# Side-chain swaps in a minibinder against MKRN2 opposite strand

The starting design is a 63-residue minibinder that rests its strands and loops against helices and loops of its target, MKRN2 opposite strand, tandem duplicate 2, from Clupeocephala.

Target sequence: MDSKNVIKVSHCQKDIFCFFVPKECPECGMSIRGCRLEEAPISIPNPFSNGHKTPCCFLVAPAEENTHREFDGGTDLHTGITDTNGVVFNYTKTGVRRDQRGWERCISVPLVQPDMFNLLNQWDQYLHKFSGAELWDPAYKKFDEETHNCYNYSLMFINCILATQRRNPLTKDQFTQSFVLPRIKRACKYTTLCKDISKKQFFIVERLMRESEKDRGEA

Starting binder: MLSLKELKKKYPKKIEKILKELEELDSDDIINIFLRDGSGIITVKFSNGDWEVYSINGDTVED

A model of the two together, with the target as the first chain:
Amino acid sequence: MDSKNVIKVSHCQKDIFCFFVPKECPECGMSIRGCRLEEAPISIPNPFSNGHKTPCCFLVAPAEENTHREFDGGTDLHTGITDTNGVVFNYTKTGVRRDQRGWERCISVPLVQPDMFNLLNQWDQYLHKFSGAELWDPAYKKFDEETHNCYNYSLMFINCILATQRRNPLTKDQFTQSFVLPRIKRACKYTTLCKDISKKQFFIVERLMRESEKDRGEA
Amino acid sequence: MLSLKELKKKYPKKIEKILKELEELDSDDIINIFLRDGSGIITVKFSNGDWEVYSINGDTVED
Repeated sequence: MDSKNVIKVSHCQKDIFCFFVPKECPECGMSIRGCRLEEAPISIPNPFSNGHKTPCCFLVAPAEENTHREFDGGTDLHTGITDTNGVVFNYTKTGVRRDQRGWERCISVPLVQPDMFNLLNQWDQYLHKFSGAELWDPAYKKFDEETHNCYNYSLMFINCILATQRRNPLTKDQFTQSFVLPRIKRACKYTTLCKDISKKQFFIVERLMRESEKDRGEA
Repeated sequence: MLSLKELKKKYPKKIEKILKELEELDSDDIINIFLRDGSGIITVKFSNGDWEVYSINGDTVED
């Protein structure tokens, strides 16, 4: 299934969200394509990426219970860490998996900047050693949905990396609030927007007017 | 994944705080929590199609 970009077209005091610039304004019927617009159409950033092409990232994706399930804000989530080759290390009830597929549409949080060459050279070694600890062996410690799960695994690894960089560990709340929640919110809104555009061809919202325009009595 | 009824039993003060902060929220609006992966994330989908997200501690983020 081809991925489509969302475009915002501003016309007749409305913001029109669509996959393609329409020939005519769906609200007023006037021609848009080939006409002068006050504002150029804008591409809306896609919050999803192919996790296998985002090395050294923390990933969030729908849980594997439904392989066709899209991220819609009501789907349970699963998390993992990519190595330098895009292999996703993720902790499950059966232990740590190393997935080369299945994470093609997910939220990615970069953990390493491109100029951190020493860390990049050691990333795979750190991830392998961490993942081999008895803590993640189901015979040693049982998976627990609240206290010993994929998110705990990912965060604990991130904190190990922070320690190698002489940085303070992040609490679950700090990491979630700063890096995960904003991306989840964007993903939920984007997914809903895409569904609405797919059903209605357009999603249209009233554009807020500037205060100077309101003072001139345009409303 | 826990229903709103189960969430109210398990985290009554947190859910009460969230519902109070969302004065326009119907009690039947969809609230989900992703505890299975340990994220501690609560999502609220409003009937108008909008969203709000919280950590398990009840905090939210700006757009």

The binder's first strand meets the target's acidic, glycine-containing loop at D72 to D76, and the loop after that strand reaches target C150 and Y151. The second and third strands lie along the target's helical stretch from T176 to T192.

All structures and binding effects here are computed, and none is an experimental measurement. Each step makes one swap in the running best and is compared with it.

## Step 1: R36Q

What does glutamine do in place of this first-strand arginine?

Prediction: R36Q is predicted to bind more weakly. R36 forms salt bridges with target D76 and E145, whereas the variant cannot be placed reliably. Losing a positive charge between two acids is the likely cost.

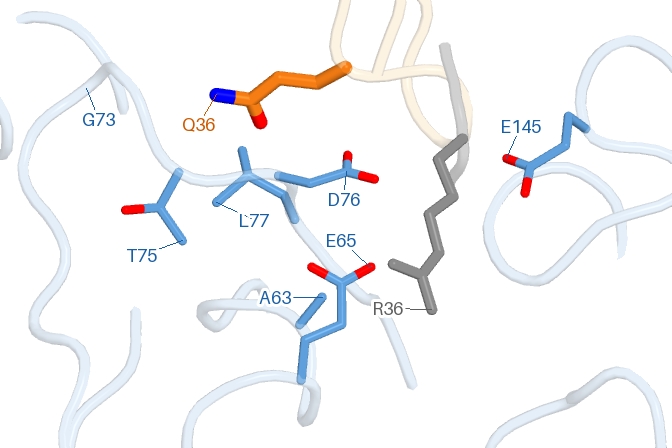
R36Q overlaid on the earlier pose near target D76 and E145, with the old side chain gray, the new one orange and target residues blue. Each close-up shows one of several predicted models, with close polar atoms joined by dashes; the text goes by what most predictions agree on, which may be fewer bonds.

## Step 2: D59T

What if this loop aspartate becomes threonine?

Prediction: Modelled binding is about the same, so D59T is not kept. The aspartate only grazes target Q177 and L181, and threonine is just as peripheral beside D173 and Q177.

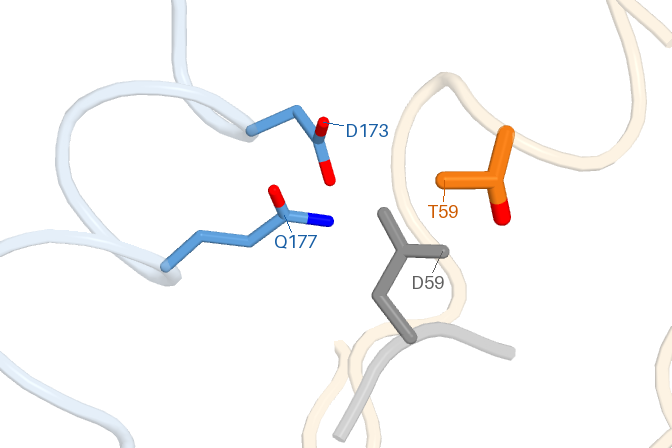
D59T beside target D173 and Q177, with the old binder overlaid on the new pose.

## Step 3: N32Y

How does an aromatic ring fare on the first strand?

Prediction: N32Y leaves expected binding essentially unchanged. Asparagine rests against target G74, which tyrosine only brushes. Binder I33 gains contact with target G73 and L77, and binder L35 with Y151, without evident benefit.

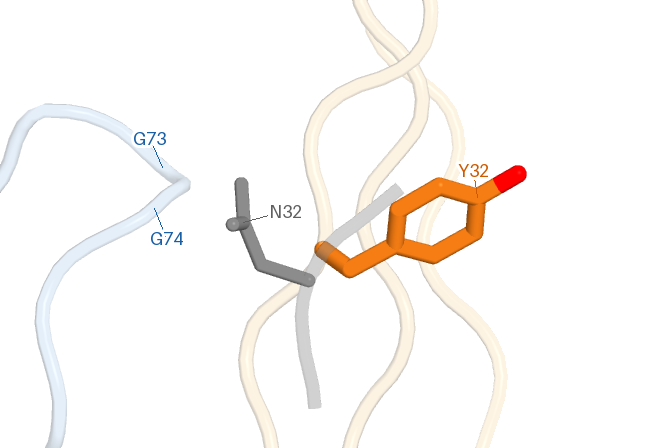
N32Y beside target G73 and G74.

## Step 4: N32D

And aspartate at the same position?

Prediction: N32D is predicted to bind more weakly, leaving the start as the running best. No dependable pose emerges. Since tyrosine is tolerated, charge may be the problem: asparagine's partner, target G74, lies between the acidic D72 and D76.

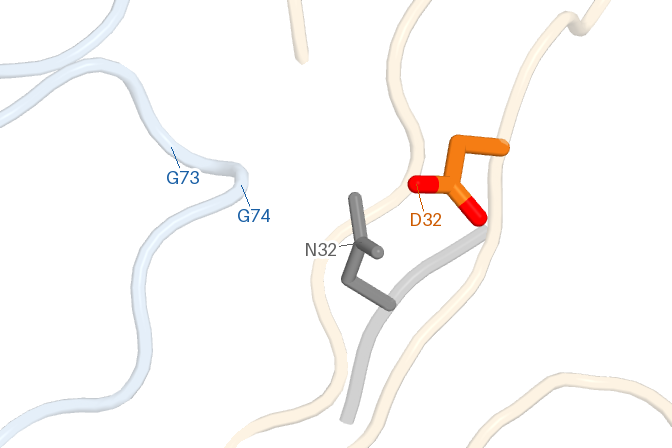
N32D overlaid on the earlier pose near target G73 and G74.

## Step 5: L35Y

What follows from trading a first-strand leucine for tyrosine?

Prediction: L35Y is predicted to bind more tightly and becomes the running best. Leucine skims target E145, while tyrosine has no lasting partner. Its binder neighbour R36 gains hydrogen bonds to the backbone of target G73 and T75 and contact with G74, although binder W51 loses target D72. The benefit may therefore be indirect.

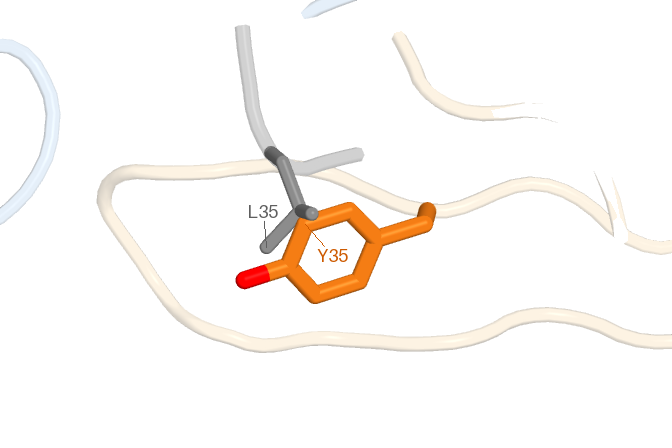
L35Y, with the old binder overlaid on the new pose and no target residue close enough to draw.

## Step 6: D59H

Does histidine at this loop position make a difference?

Prediction: Computed binding hardly moves with D59H, and it is set aside. Histidine leans on target Q177 where aspartate has no steady partner, and binder D37 meets target E145, but these additions seem to count for little.

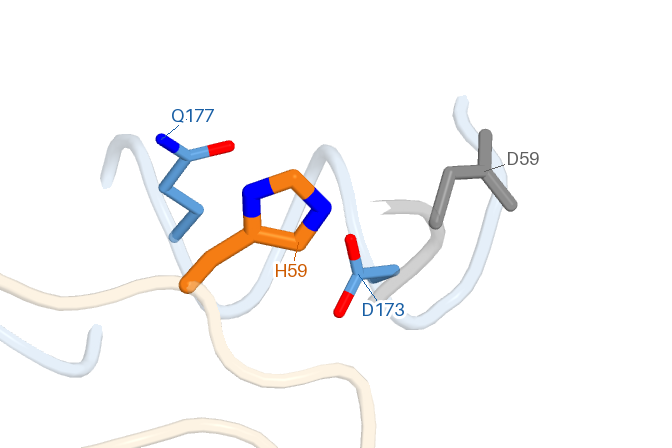
D59H near target D173 and Q177, with the old binder overlaid on the new pose.

## Step 7: N57D

What happens when a nearby loop amide becomes an acid?

Prediction: N57D is predicted to bind far more weakly. Asparagine lightly touches target K172 and D173, and the variant has no trustworthy pose. Repulsion from D173 is plausible, though such light contacts do not explain the size of the loss.

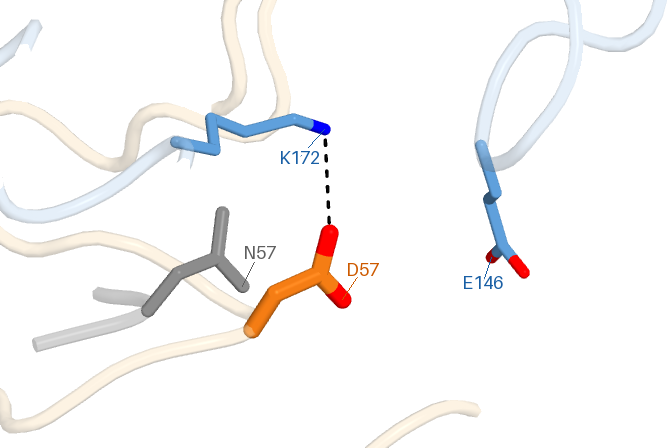
N57D with target E146 and K172.

## Step 8: G38R

How does arginine compare with glycine in the loop after the first strand?

Prediction: With G38R the design is predicted to bind more tightly, making L35Y/G38R the running best. Arginine keeps glycine's backbone hydrogen bonds to target E145 and K172. It adds a salt bridge to E145, a hydrogen bond to H78, and packing against F143, E145, N149 and C150. The long, positive side chain appears to fill unused space beside an acid.

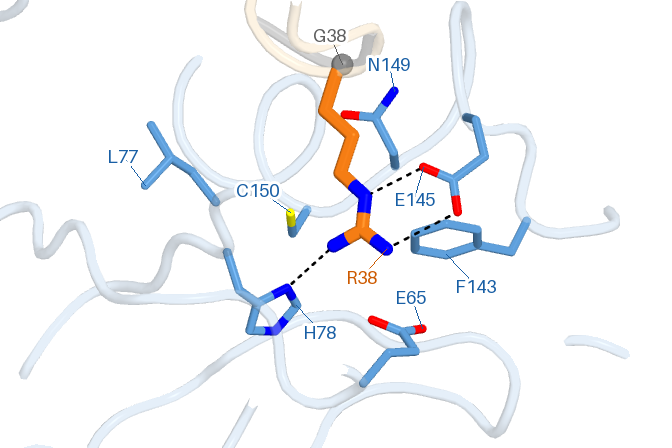
G38R among target H78, F143, E145, N149 and C150.

## Step 9: V53I

What does one extra carbon do on the third strand?

Prediction: V53I is predicted to bind much more weakly. Valine sits against target L181 and K185, and isoleucine also reaches I184. Despite some gains elsewhere, binder R38 loses target F143 and binder D50 loses its salt bridge to K189. The added bulk may shift the whole binder.

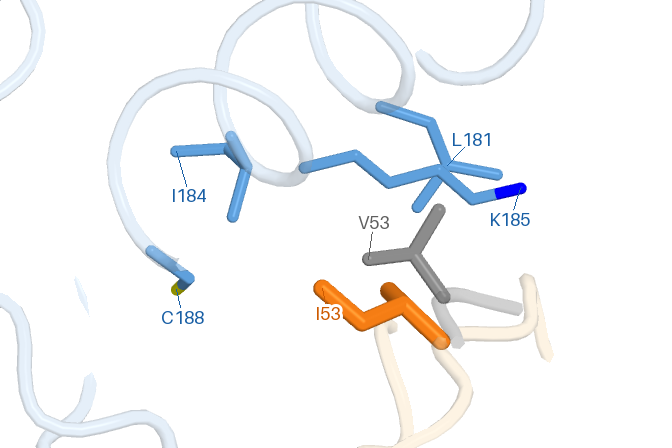
V53I against target L181, I184, K185 and C188.

## Step 10: W51Q

What if glutamine replaces the third-strand tryptophan?

Prediction: Far weaker binding is expected for W51Q. Tryptophan lies against target G73, C188 and K189 and hydrogen-bonds to T192 and the C188 backbone. Glutamine merely grazes D72 and C188, and binder R36 and T43 lose their hydrogen bonds to target G73. The broad ring probably anchors the binder between loop and helix.

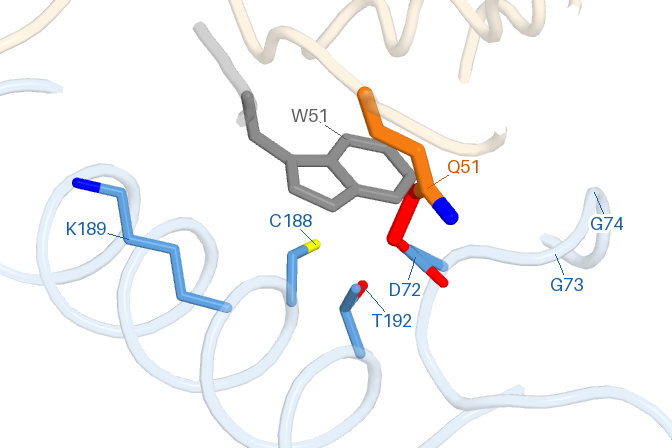
W51Q among target D72, G73, C188, K189 and T192.

## Step 11: V61I

How does isoleucine fare in the binder's tail?

Prediction: V61I is predicted to bind about as well and is not retained. Although V61 touches the target in the starting design, it has no persistent contact in the running best, and isoleucine makes none either.

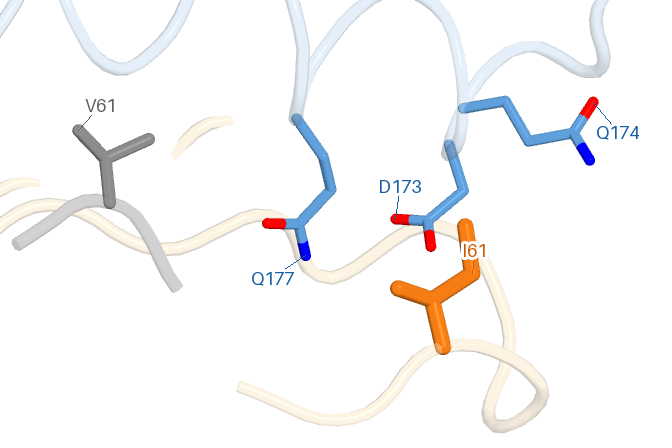
V61I with target D173, Q174 and Q177, the old binder overlaid on the new pose.

## Step 12: D63G

Does removing the terminal side chain matter?

Prediction: D63G has little effect on modelled binding, so aspartate stays. Its initial salt bridges to target K185 and K189 are already absent from the running best, and glycine likewise holds no contact.

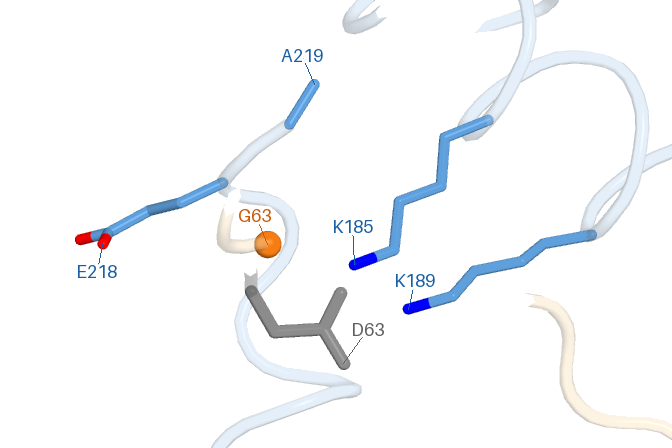
D63G with target K185, K189, E218 and A219.

## Step 13: V53F

What comes of turning the third-strand valine into phenylalanine?

Prediction: V53F is predicted to bind far more weakly. The ring adds target I184 and C188 to valine's L181 and K185, but binder R38 loses target F143 and binder T43 loses its hydrogen bond to G73. As with isoleucine, extra local contact seems to come at the expense of overall fit.

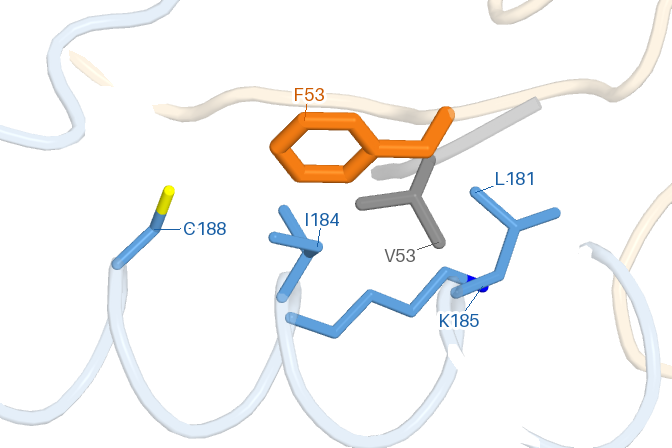
V53F against target L181, I184, K185 and C188.

## Step 14: D50E

What does a longer acid do on the third strand?

Prediction: Expected binding stays level with D50E, and the running best stands. Both acids form a salt bridge with target K189, whose flexible side chain presumably accommodates either length.

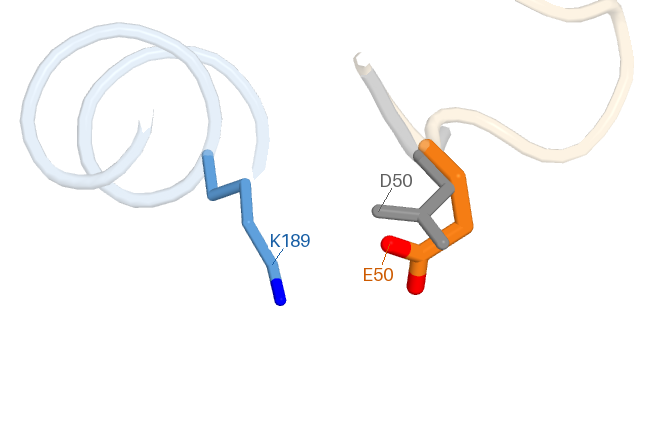
D50E beside target K189.

## Step 15: S55T

How does threonine compare with serine further along that strand?

Prediction: S55T is predicted to bind more tightly and joins the running best. Serine contacts target Q177, whereas threonine settles against T176. Binder N57 also gains a hydrogen bond to target D173, while binder M1 and D37 reach target G74 and E146, respectively. The added methyl may seat the strand better on the helix.

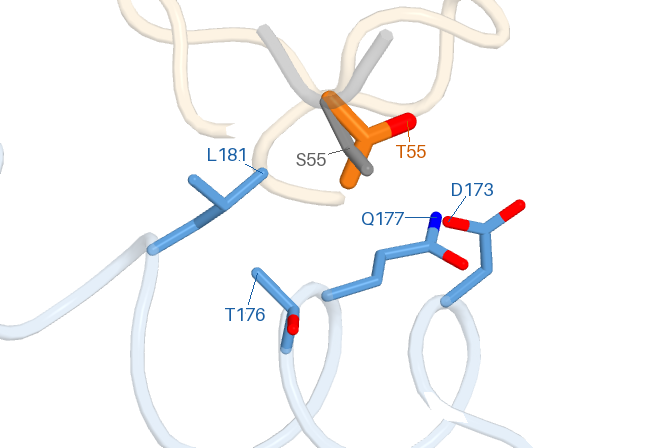
S55T near target D173, T176, Q177 and L181.

## Step 16: R38P

What if the loop arginine becomes proline?

Prediction: R38P is predicted to bind much more weakly, so arginine stays. Proline touches target N149, C150 and Y151 and keeps the backbone hydrogen bond to K172. It gives up the E145 salt bridge, the F143 contact and hydrogen bonds to L77, H78 and E145. Proline has neither a charge nor a backbone NH, which probably accounts for the loss.

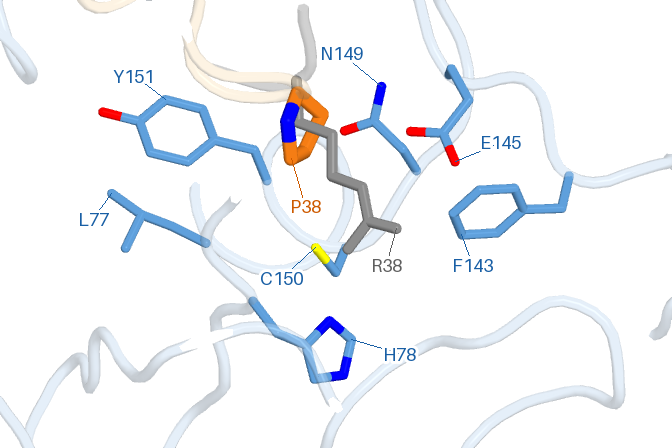
R38P among target H78, F143, E145, N149, C150 and Y151.

## The design with L35Y/G38R/S55T

The overall best carries L35Y/G38R/S55T. It is predicted to bind far more tightly than the start, with a confidently modelled interface.

Final binder: MLSLKELKKKYPKKIEKILKELEELDSDDIINIFYRDRSGIITVKFSNGDWEVYTINGDTVED

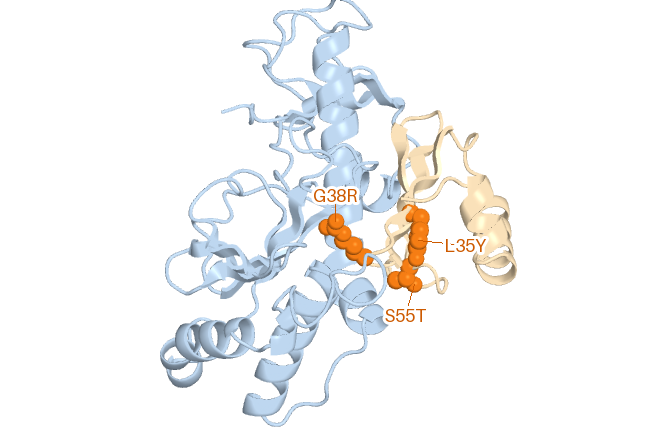
The whole final complex, with the target pale blue, the binder pale orange and the L35Y/G38R/S55T side chains as orange spheres.

## What does this target want from a binder?

Facing the target's acidic loops, the predictions favor arginine at binder positions 36 and 38, one bonding to the backbone of target G73 and T75, the other engaging E145 and H78. Tyrosine at binder position 35 seems to help indirectly.

Along the target's helices, they favor closely matched size: tryptophan at binder position 51 against target C188 and T192, a compact valine at 53 against L181 and K185, and threonine at 55 against T176. Either acid at binder position 50 pairs with target K189, and the swaps tried at 59, 61 and 63 make little predicted difference.

The predictions argue against aspartate at binder positions 32 and 57, glutamine at 36 or 51, proline at 38, and bulkier hydrophobic side chains at 53, even when they touch more of the target.